The starting design is a 67-residue minibinder that lays two helices against its target, the cupin fold metalloprotein WbuC from Gammaproteobacteria.

Target sequence: MERYRTFGQNDWQTLQERAEASNRKRAHFNLHTSFDESIQKTLICLLYGTYIPPHYHRHKYQKELFVVLKGRVKVLFFDHVAKVTEVLYLGGEGQSCMVEISHNSIHTVVCLSELAHVMEIKEGPFLKDDCKEFLQWTISEQDQRAGDYVRWLEIASENQVYG

Starting binder: MTKEEFLEYFKEQLKAIKERLKAGEITKKEAKLMKENLQFDMKADAEFYGFDELQGTIDDIYNEAMN

The two are predicted to dock like this:
């Protein structure tokens, strides 16, 4: 067991290279070493253009803390019929650096800068029925429309619906 | 964590999705989206844990679950 663990500039560069090589335009690194850990911490490099499908977590213990370490991101919340209900901007000058998102809150994150470094902190353990939940209206990450949708999310305002 | 534990975890997650679909708790489209996301996350986790040799196995398990 290590006394401590660091994640520095070289580690972020490696993660960025993985994101650049990925069709998803993002990559993650788990600081937790197993799904059984009580505190789960994931570092993520997001590139501009990455599409994270809107999703939520259904269990009360599945709230998450989302922290922007570098760059700028937009967080969008939705109702069950795909209407944007709230938008937040994080990481820019004068903006908040973090948000805590409760269970049952349908959301996504859009990268506004060339890249962003973010961290998610969640209560563990990660259980077999803890998968992300999706909606019938959710556009698949594999869908050819994903690129158009994320461009729309970037400019979307409260009370708007795609399409 | 061992390679065997990693794969069992993946299979258990896929089984949970299948059970919820059979129970009518989620739709076929929702289950498909859940399985797609899970596959991508497991492949990224495999890179992190040094289990890159499992990339093909993860795809095989995923493709079987989609049938």
């Amino acid at each position: 067991m290590e006394r401590y663990r660091t994640f520095g500039q070289n580690d972020w560069q490696t993660l960025q290279e993985r994101a650049e090589a990925s069709n998803r335009k993002r990559a993650h690194f788990n600081l937790h070493t197993s799904f059984d850990e009580s505190i789960q911490k994931t570092l993520i490099c997001l590139l501009y253009g990455t599409y994270i499908p809107p999703h939520y977590h259904r269990h009360k213990y599945q709230k998450e803390l989302f922290v922007v370490l570098k760059g700028r991101v937009k967080v969008l919340f939705f109702d069950h019929v795909a209407k944007v209900t709230e938008v937040l901007y994080l990481g820019g000058e004068g903006q908040s650096c973090m948000v805590e998102i409760s269970h049952n809150s349908i959301h996504t994150v859009v990268c506004l800068s060339e890249l962003a470094h973010v961290m998610e902190i969640k209560e563990g353990p990660f259980l077999k029925d803890d998968c992300k939940e999706f909606l019938q209206w959710t556009i698949s990450e594999q869908d050819q429309r994903a690129g158009d949708y994320v461009r729309w999310l970037e400019i979307a305002s409260e009370n708007q619906v795609y399409g | 964590m061992t390679k065997e534990e990693f794969l069992e975890y993946f299979k258990e997650q896929l089984k949970a999705i299948k059970e919820r679909l059979k129970a009518g708790e989620i739709t076929k489209k929702e289950a498909k989206l859940m399985k797609e996301n899970l596959q991508f996350d497991m492949k990224a986790d495999a890179e992190f844990y040094g289990f890159d040799e499992l990339q093909g196995t993860i795809d095989d398990i995923y493709n079987e679950a989609m049938n």

The binder's first helix rests against target Phe35 and the loop from Phe126 to Cys131. Its second runs from target Phe134 and Ser140, past Arg24, to the strand bearing His28 and Asn30. All structures here are models, and every outcome is a prediction drawn from them rather than a measurement. Each variant makes a swap in the binder and is compared with the best design so far.

## Asp41Tyr

What does Asp41Tyr, in the second helix, do to binding?

Prediction: Computed binding goes down sharply. Asp41 forms a salt bridge with target Arg24, whereas with tyrosine the model finds no reliable placement for the binder. Lost charge and added bulk could both contribute.

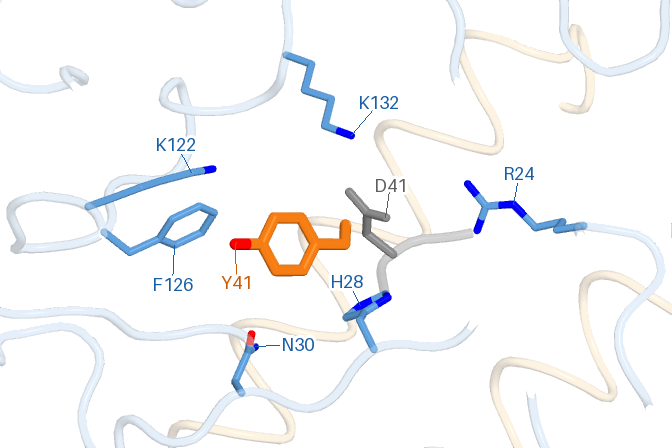
Asp41Tyr near target Arg24, His28 and Phe126, with the old side chain gray, the new one orange and target residues blue. Here and below, any dashes link polar atoms that lie close in one sampled model; the text counts only contacts that most of the models share.

## Asp45Lys

How does Asp45Lys fare, one helical turn along?

Prediction: The swap is computed to be strongly unfavorable. Asp45 hydrogen-bonds to target His28 and Asn30. Lysine is longer, positive and unable to accept hydrogen bonds, which may explain why no trustworthy complex emerges.

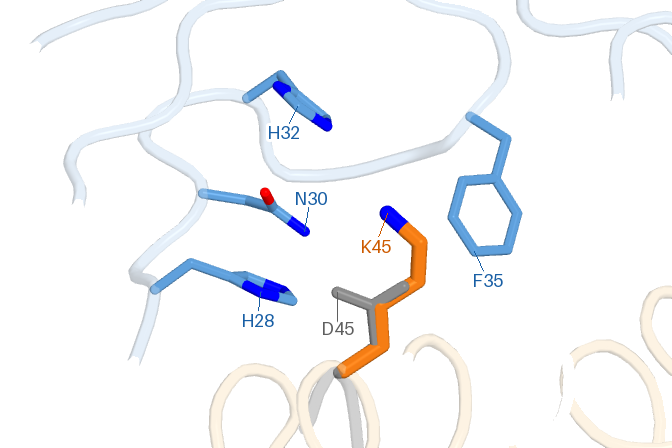
Asp45Lys laid onto the earlier pose, near target His28 and Asn30.

## Met1Ala

What follows from Met1Ala, at the binder's tip?

Prediction: Computed binding holds about steady. Methionine's contact with target Phe35 gives way to a backbone-to-backbone hydrogen bond with target Thr33, perhaps an even trade. The starting design stays.

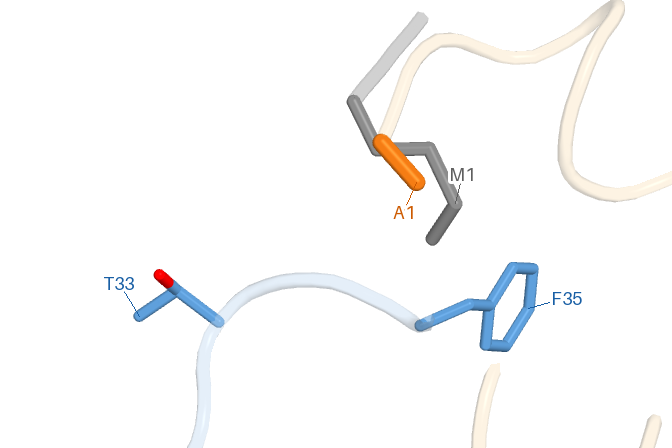
Met1Ala with target Thr33 and Phe35.

## Tyr9Phe

Does Tyr9Phe, which removes a hydroxyl from the first helix, matter?

Prediction: Predicted affinity is higher, and the swap is kept. Tyrosine touches target Phe35 and Phe126 and hydrogen-bonds to the Phe126 backbone. Phenylalanine gives up that bond but extends its contacts to target Leu127 and Lys128, suggesting a closer fit along the loop. Binder Glu36 also gains contact with target Gln142.

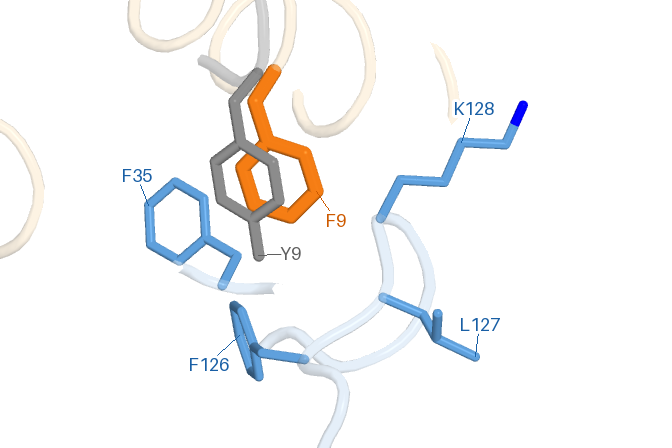
Tyr9Phe with target Phe35, Phe126, Leu127 and Lys128.

## Phe6Ile

What about Phe6Ile, earlier in the same helix?

Prediction: Computed binding goes down. In the best design so far, Phe6 leans against target Phe35, while the shorter, branched isoleucine makes no consistent contact. Binder Leu38, Glu47 and Tyr49 also lose their contacts with target Cys131, Arg18 and Thr33, respectively, so the ring may help seat the whole binder.

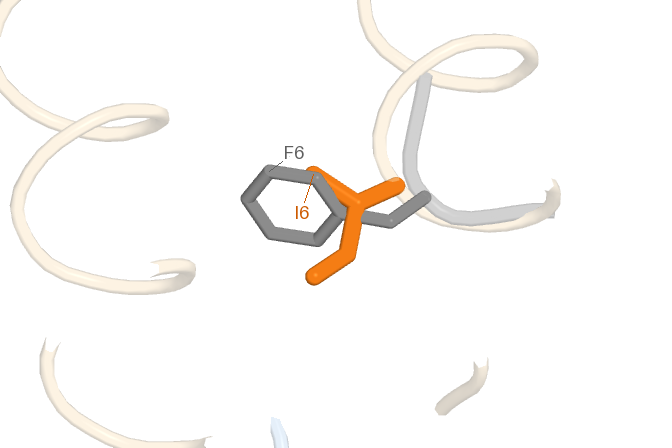
Phe6Ile with the old binder laid onto the new pose and no target residue near enough to draw.

## Asp41Asn

Asp41Asn keeps the shape and removes the charge, so what happens?

Prediction: Predicted affinity is much lower. The salt bridge to target Arg24 is no longer possible, and the binder's position becomes uncertain. Since asparagine is about aspartate's size, charge looks more important than bulk.

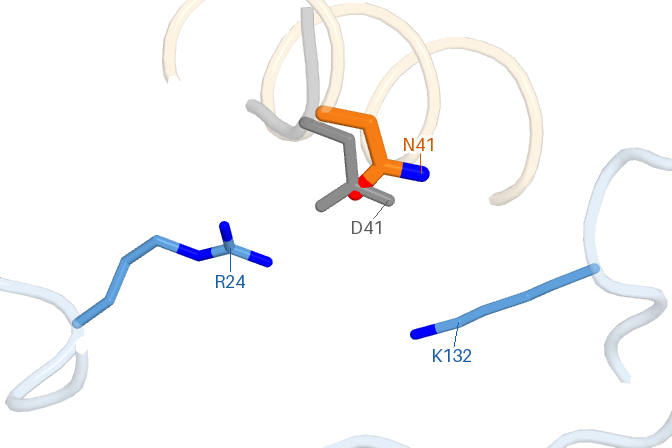
Asp41Asn laid onto the earlier pose, near target Arg24 and Lys132.

## Leu38Met

Where does Leu38Met, in the second helix, leave the design?

Prediction: Predicted affinity is essentially unchanged, so leucine stays. Both greasy side chains touch target Cys131. Binder Ile17 replaces binder Gln13 against that cysteine, and binder Lys29 gains a hydrogen bond to the target's Thr138 backbone, with no evident net benefit.

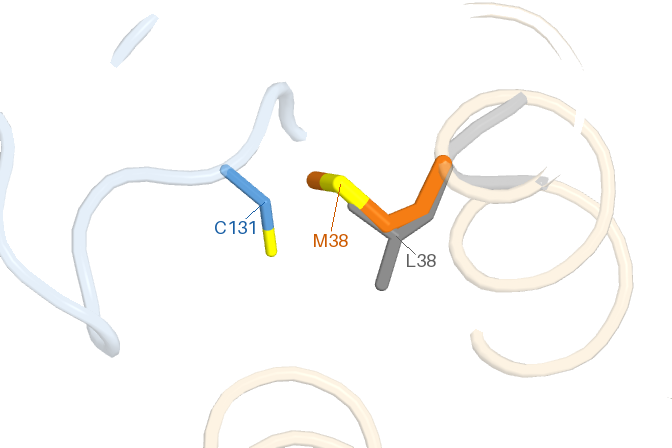
Leu38Met with target Cys131.

## Asp41Lys

What comes of reversing a charge with Asp41Lys?

Prediction: Computed binding goes down steeply. Where aspartate pairs with target Arg24, lysine would be expected to repel it, and the model settles on no dependable arrangement. As with tyrosine and asparagine, the negative charge is missing.

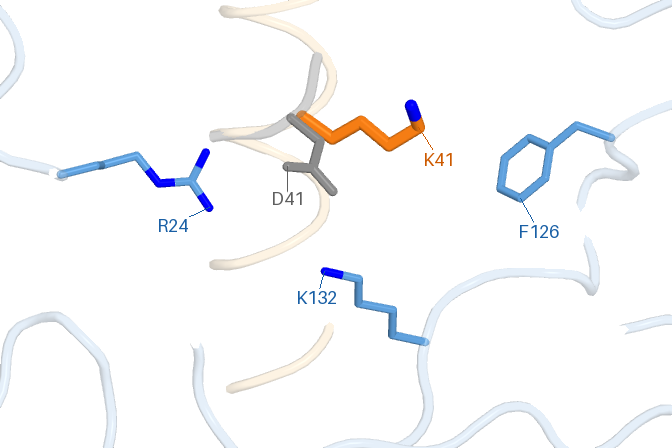
Asp41Lys laid onto the earlier pose, near target Arg24, Phe126 and Lys132.

## Phe9Lys

How does the first helix take Phe9Lys?

Prediction: The swap is computed to be roughly neutral, and phenylalanine stays. Lysine still touches target Phe35 and trades the ring's other contacts for a hydrogen bond to the Phe126 backbone, while binder Gln13 picks up contact with Phe126. A ring is apparently optional here. Tyrosine makes that backbone bond too, so the contacts do not fully explain its poorer showing.

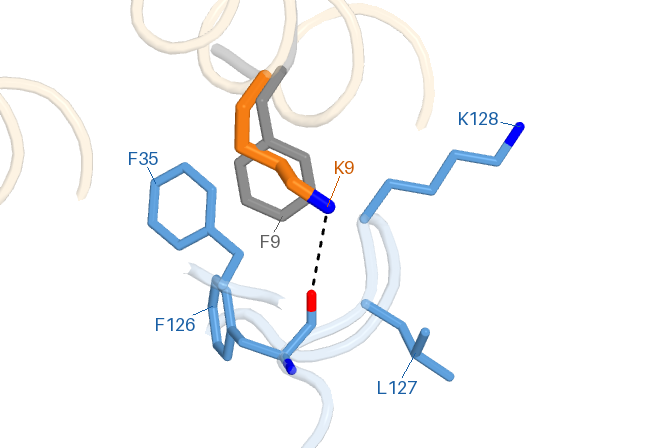
Phe9Lys with target Phe35, Phe126, Leu127 and Lys128.

## Ala44Asn

What is the effect of Ala44Asn, in the second helix?

Prediction: The swap is computed to be favorable and joins Tyr9Phe in the best design so far. Alanine only grazes target Arg18 and His28. Asparagine hydrogen-bonds to both and lies against His28, probably because its amide has the reach and polarity that a methyl lacks. Binder Asn37 and Lys29 gain hydrogen bonds to target Arg24 and the Thr138 backbone, respectively, while binder Glu36 leaves target Gln142.

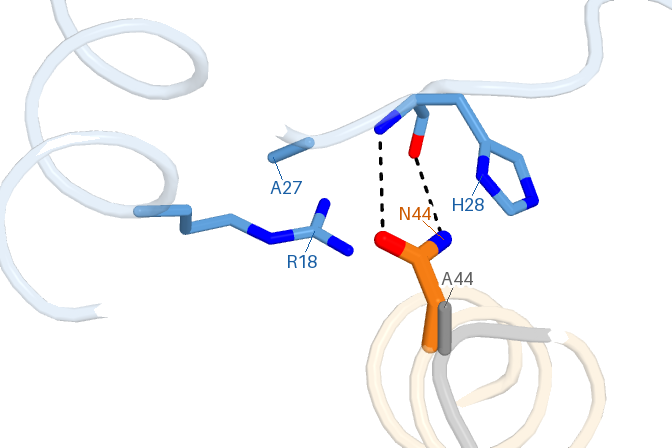
Ala44Asn with target Arg18, Ala27 and His28.

## Leu33Trp

What happens with Leu33Trp, early in the second helix?

Prediction: Predicted affinity is far lower. Leucine nestles against target Phe134, Thr138 and Ser140. Tryptophan yields no convincing bound structure, plausibly because its double ring is too large for that space.

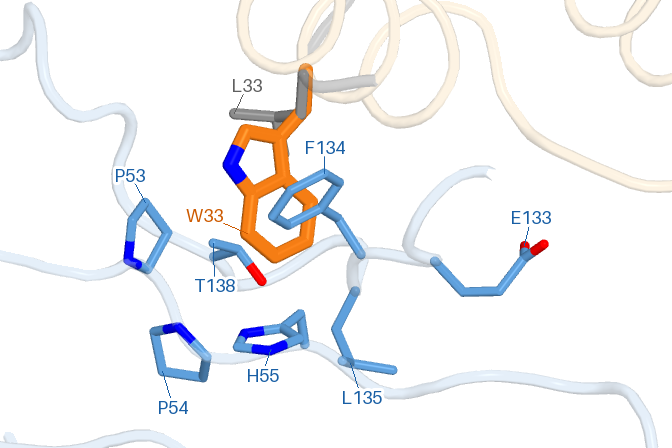
Leu33Trp laid onto the earlier pose, near target Phe134, Leu135 and Thr138.

## Met1Asn

How does Met1Asn compare, back at the binder's tip?

Prediction: The swap is computed to be unfavorable. Asparagine loses methionine's contact with target Phe35 and finds no lasting partner, although binder Ala16 now touches target Asp129. Alanine's backbone hydrogen bond may be the compensation that asparagine lacks.

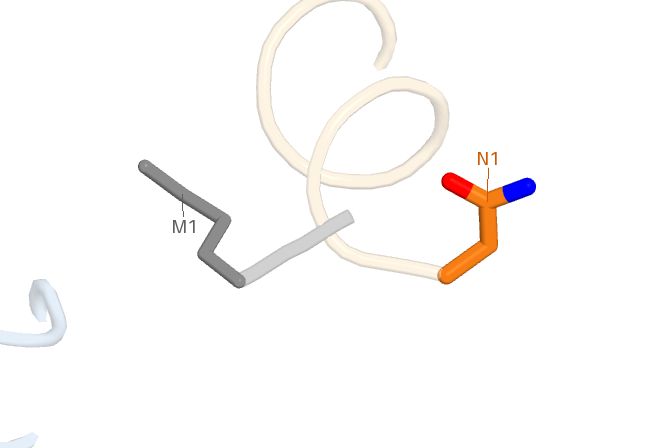
Met1Asn with the old binder laid onto the new pose and no target residue near enough to draw.

## Asp41Tyr in a new background

What does Asp41Tyr do with Phe9 and Asn44 in place?

Prediction: Again, computed binding goes down heavily. Without the salt bridge to target Arg24, the binder cannot be placed reliably. The added contacts nearby seem to be no substitute for the aspartate.

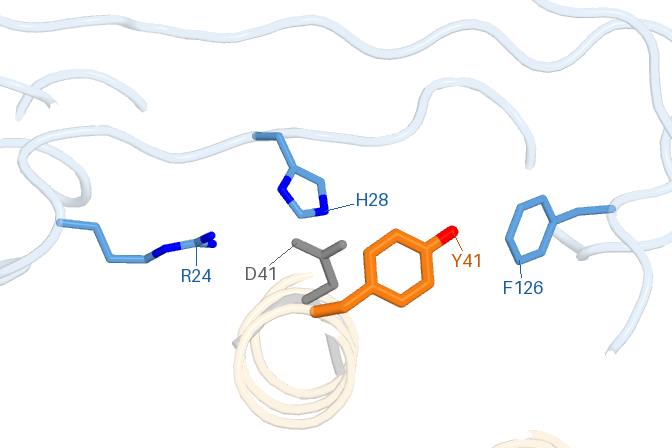
Asp41Tyr laid onto the earlier pose, near target Arg24, His28 and Phe126.

## Tyr49Glu

What does Tyr49Glu bring to the far end of the second helix?

Prediction: Predicted affinity is much lower. Tyrosine rests against target Thr33, whereas glutamate touches and hydrogen-bonds to target Asn23 with the binder docked differently. The ring may help maintain the original orientation.

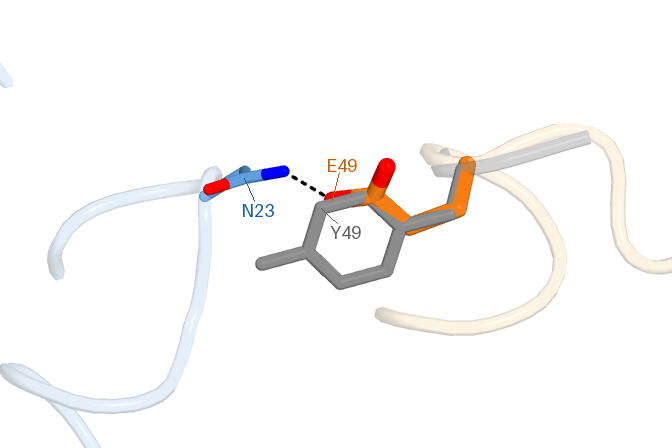
Tyr49Glu near target Asn23, with the old binder laid onto the new pose.

## Glu12Arg

Which way does Glu12Arg, in the first helix, move binding?

Prediction: The swap is computed to be highly unfavorable. Glutamate lies against target Lys128, while arginine has no stable contact, probably because like charges repel. Binder Gln13 gains a hydrogen bond to the Lys128 backbone, but binder Phe9 loses touch with that lysine. Binder Asn37 also loses its bond to target Arg24, and binder Asn44 its backbone bond to target Arg18.

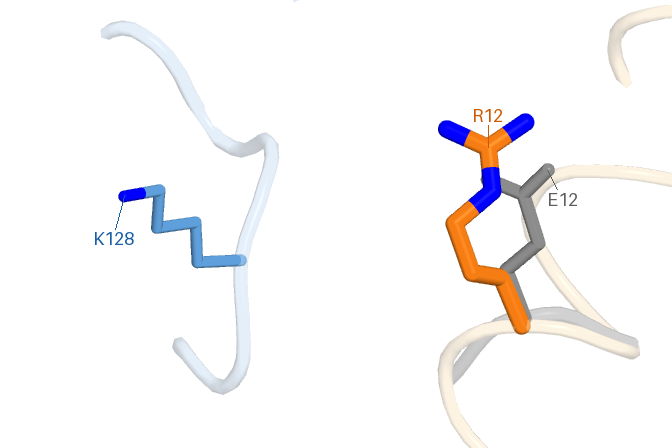
Glu12Arg with target Lys128.

## Glu36Asn

And what of Glu36Asn, in the second helix?

Prediction: Computed binding goes down a long way. Glutamate hydrogen-bonds to target Ser140, and with asparagine the binding mode is unresolved. Shorter reach or lost charge could be responsible, and this swap cannot separate them.

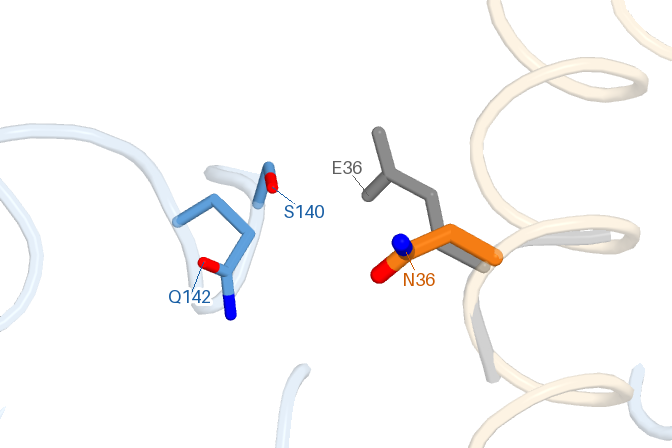
Glu36Asn laid onto the earlier pose, near target Ser140 and Gln142.

## Phe48Gln

What results when Phe48Gln replaces a ring with an amide?

Prediction: Predicted affinity is much higher, and the swap is kept. Phenylalanine touches target Phe29. Glutamine retains that contact, lies against target Asn30 and hydrogen-bonds to its backbone, while binder Tyr49 also gains a hydrogen bond to Asn30. The strand's exposed polar groups seem better served by an amide.

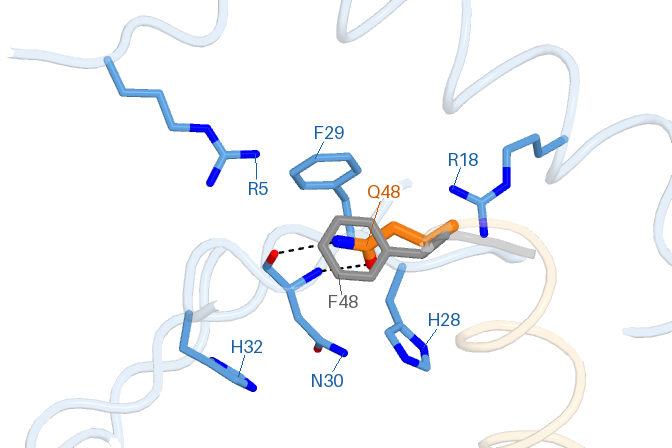
Phe48Gln with target His28, Phe29 and Asn30.

## The final design

The best design overall carries Tyr9Phe/Ala44Asn/Phe48Gln. Its predicted affinity is far higher than the starting design's, and its interface is modeled with confidence.

Final binder: MTKEEFLEFFKEQLKAIKERLKAGEITKKEAKLMKENLQFDMKNDAEQYGFDELQGTIDDIYNEAMN

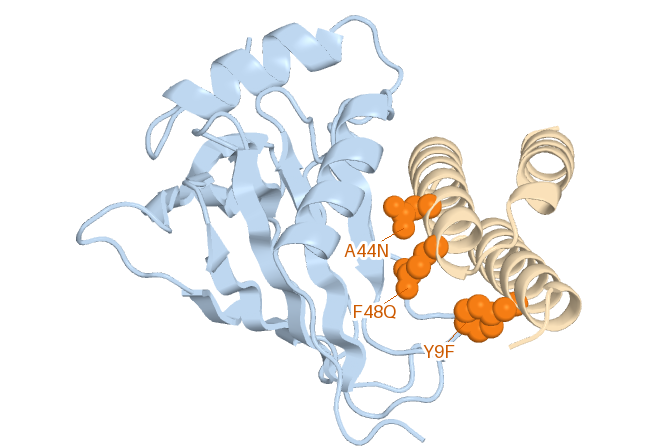
The final complex, with the target pale blue, the binder pale orange and the side chains that differ from the start as orange spheres.

What does this target want from a binder? Along the second helix, the predictions favor acidic and amide side chains: Asp41 for target Arg24, Asn44 for Arg18 and His28, Asp45 for His28 and Asn30, Gln48 for the Asn30 backbone, and Glu36 for Ser140. They also favor keeping binder Tyr49, and a moderately sized hydrophobic residue such as leucine at position 33, against target Phe134.

On the first helix, they favor Phe6 beside target Phe35 and Glu12, which ends up in a salt bridge with target Lys128. There is latitude at binder position 9 (phenylalanine or lysine), position 1 (methionine or alanine) and position 38 (leucine or methionine).

The predictions argue against positive charge at binder positions 12, 41 and 45, removing the acid at 36 or 41, tryptophan at 33, glutamate at 49, isoleucine at 6 and asparagine at 1.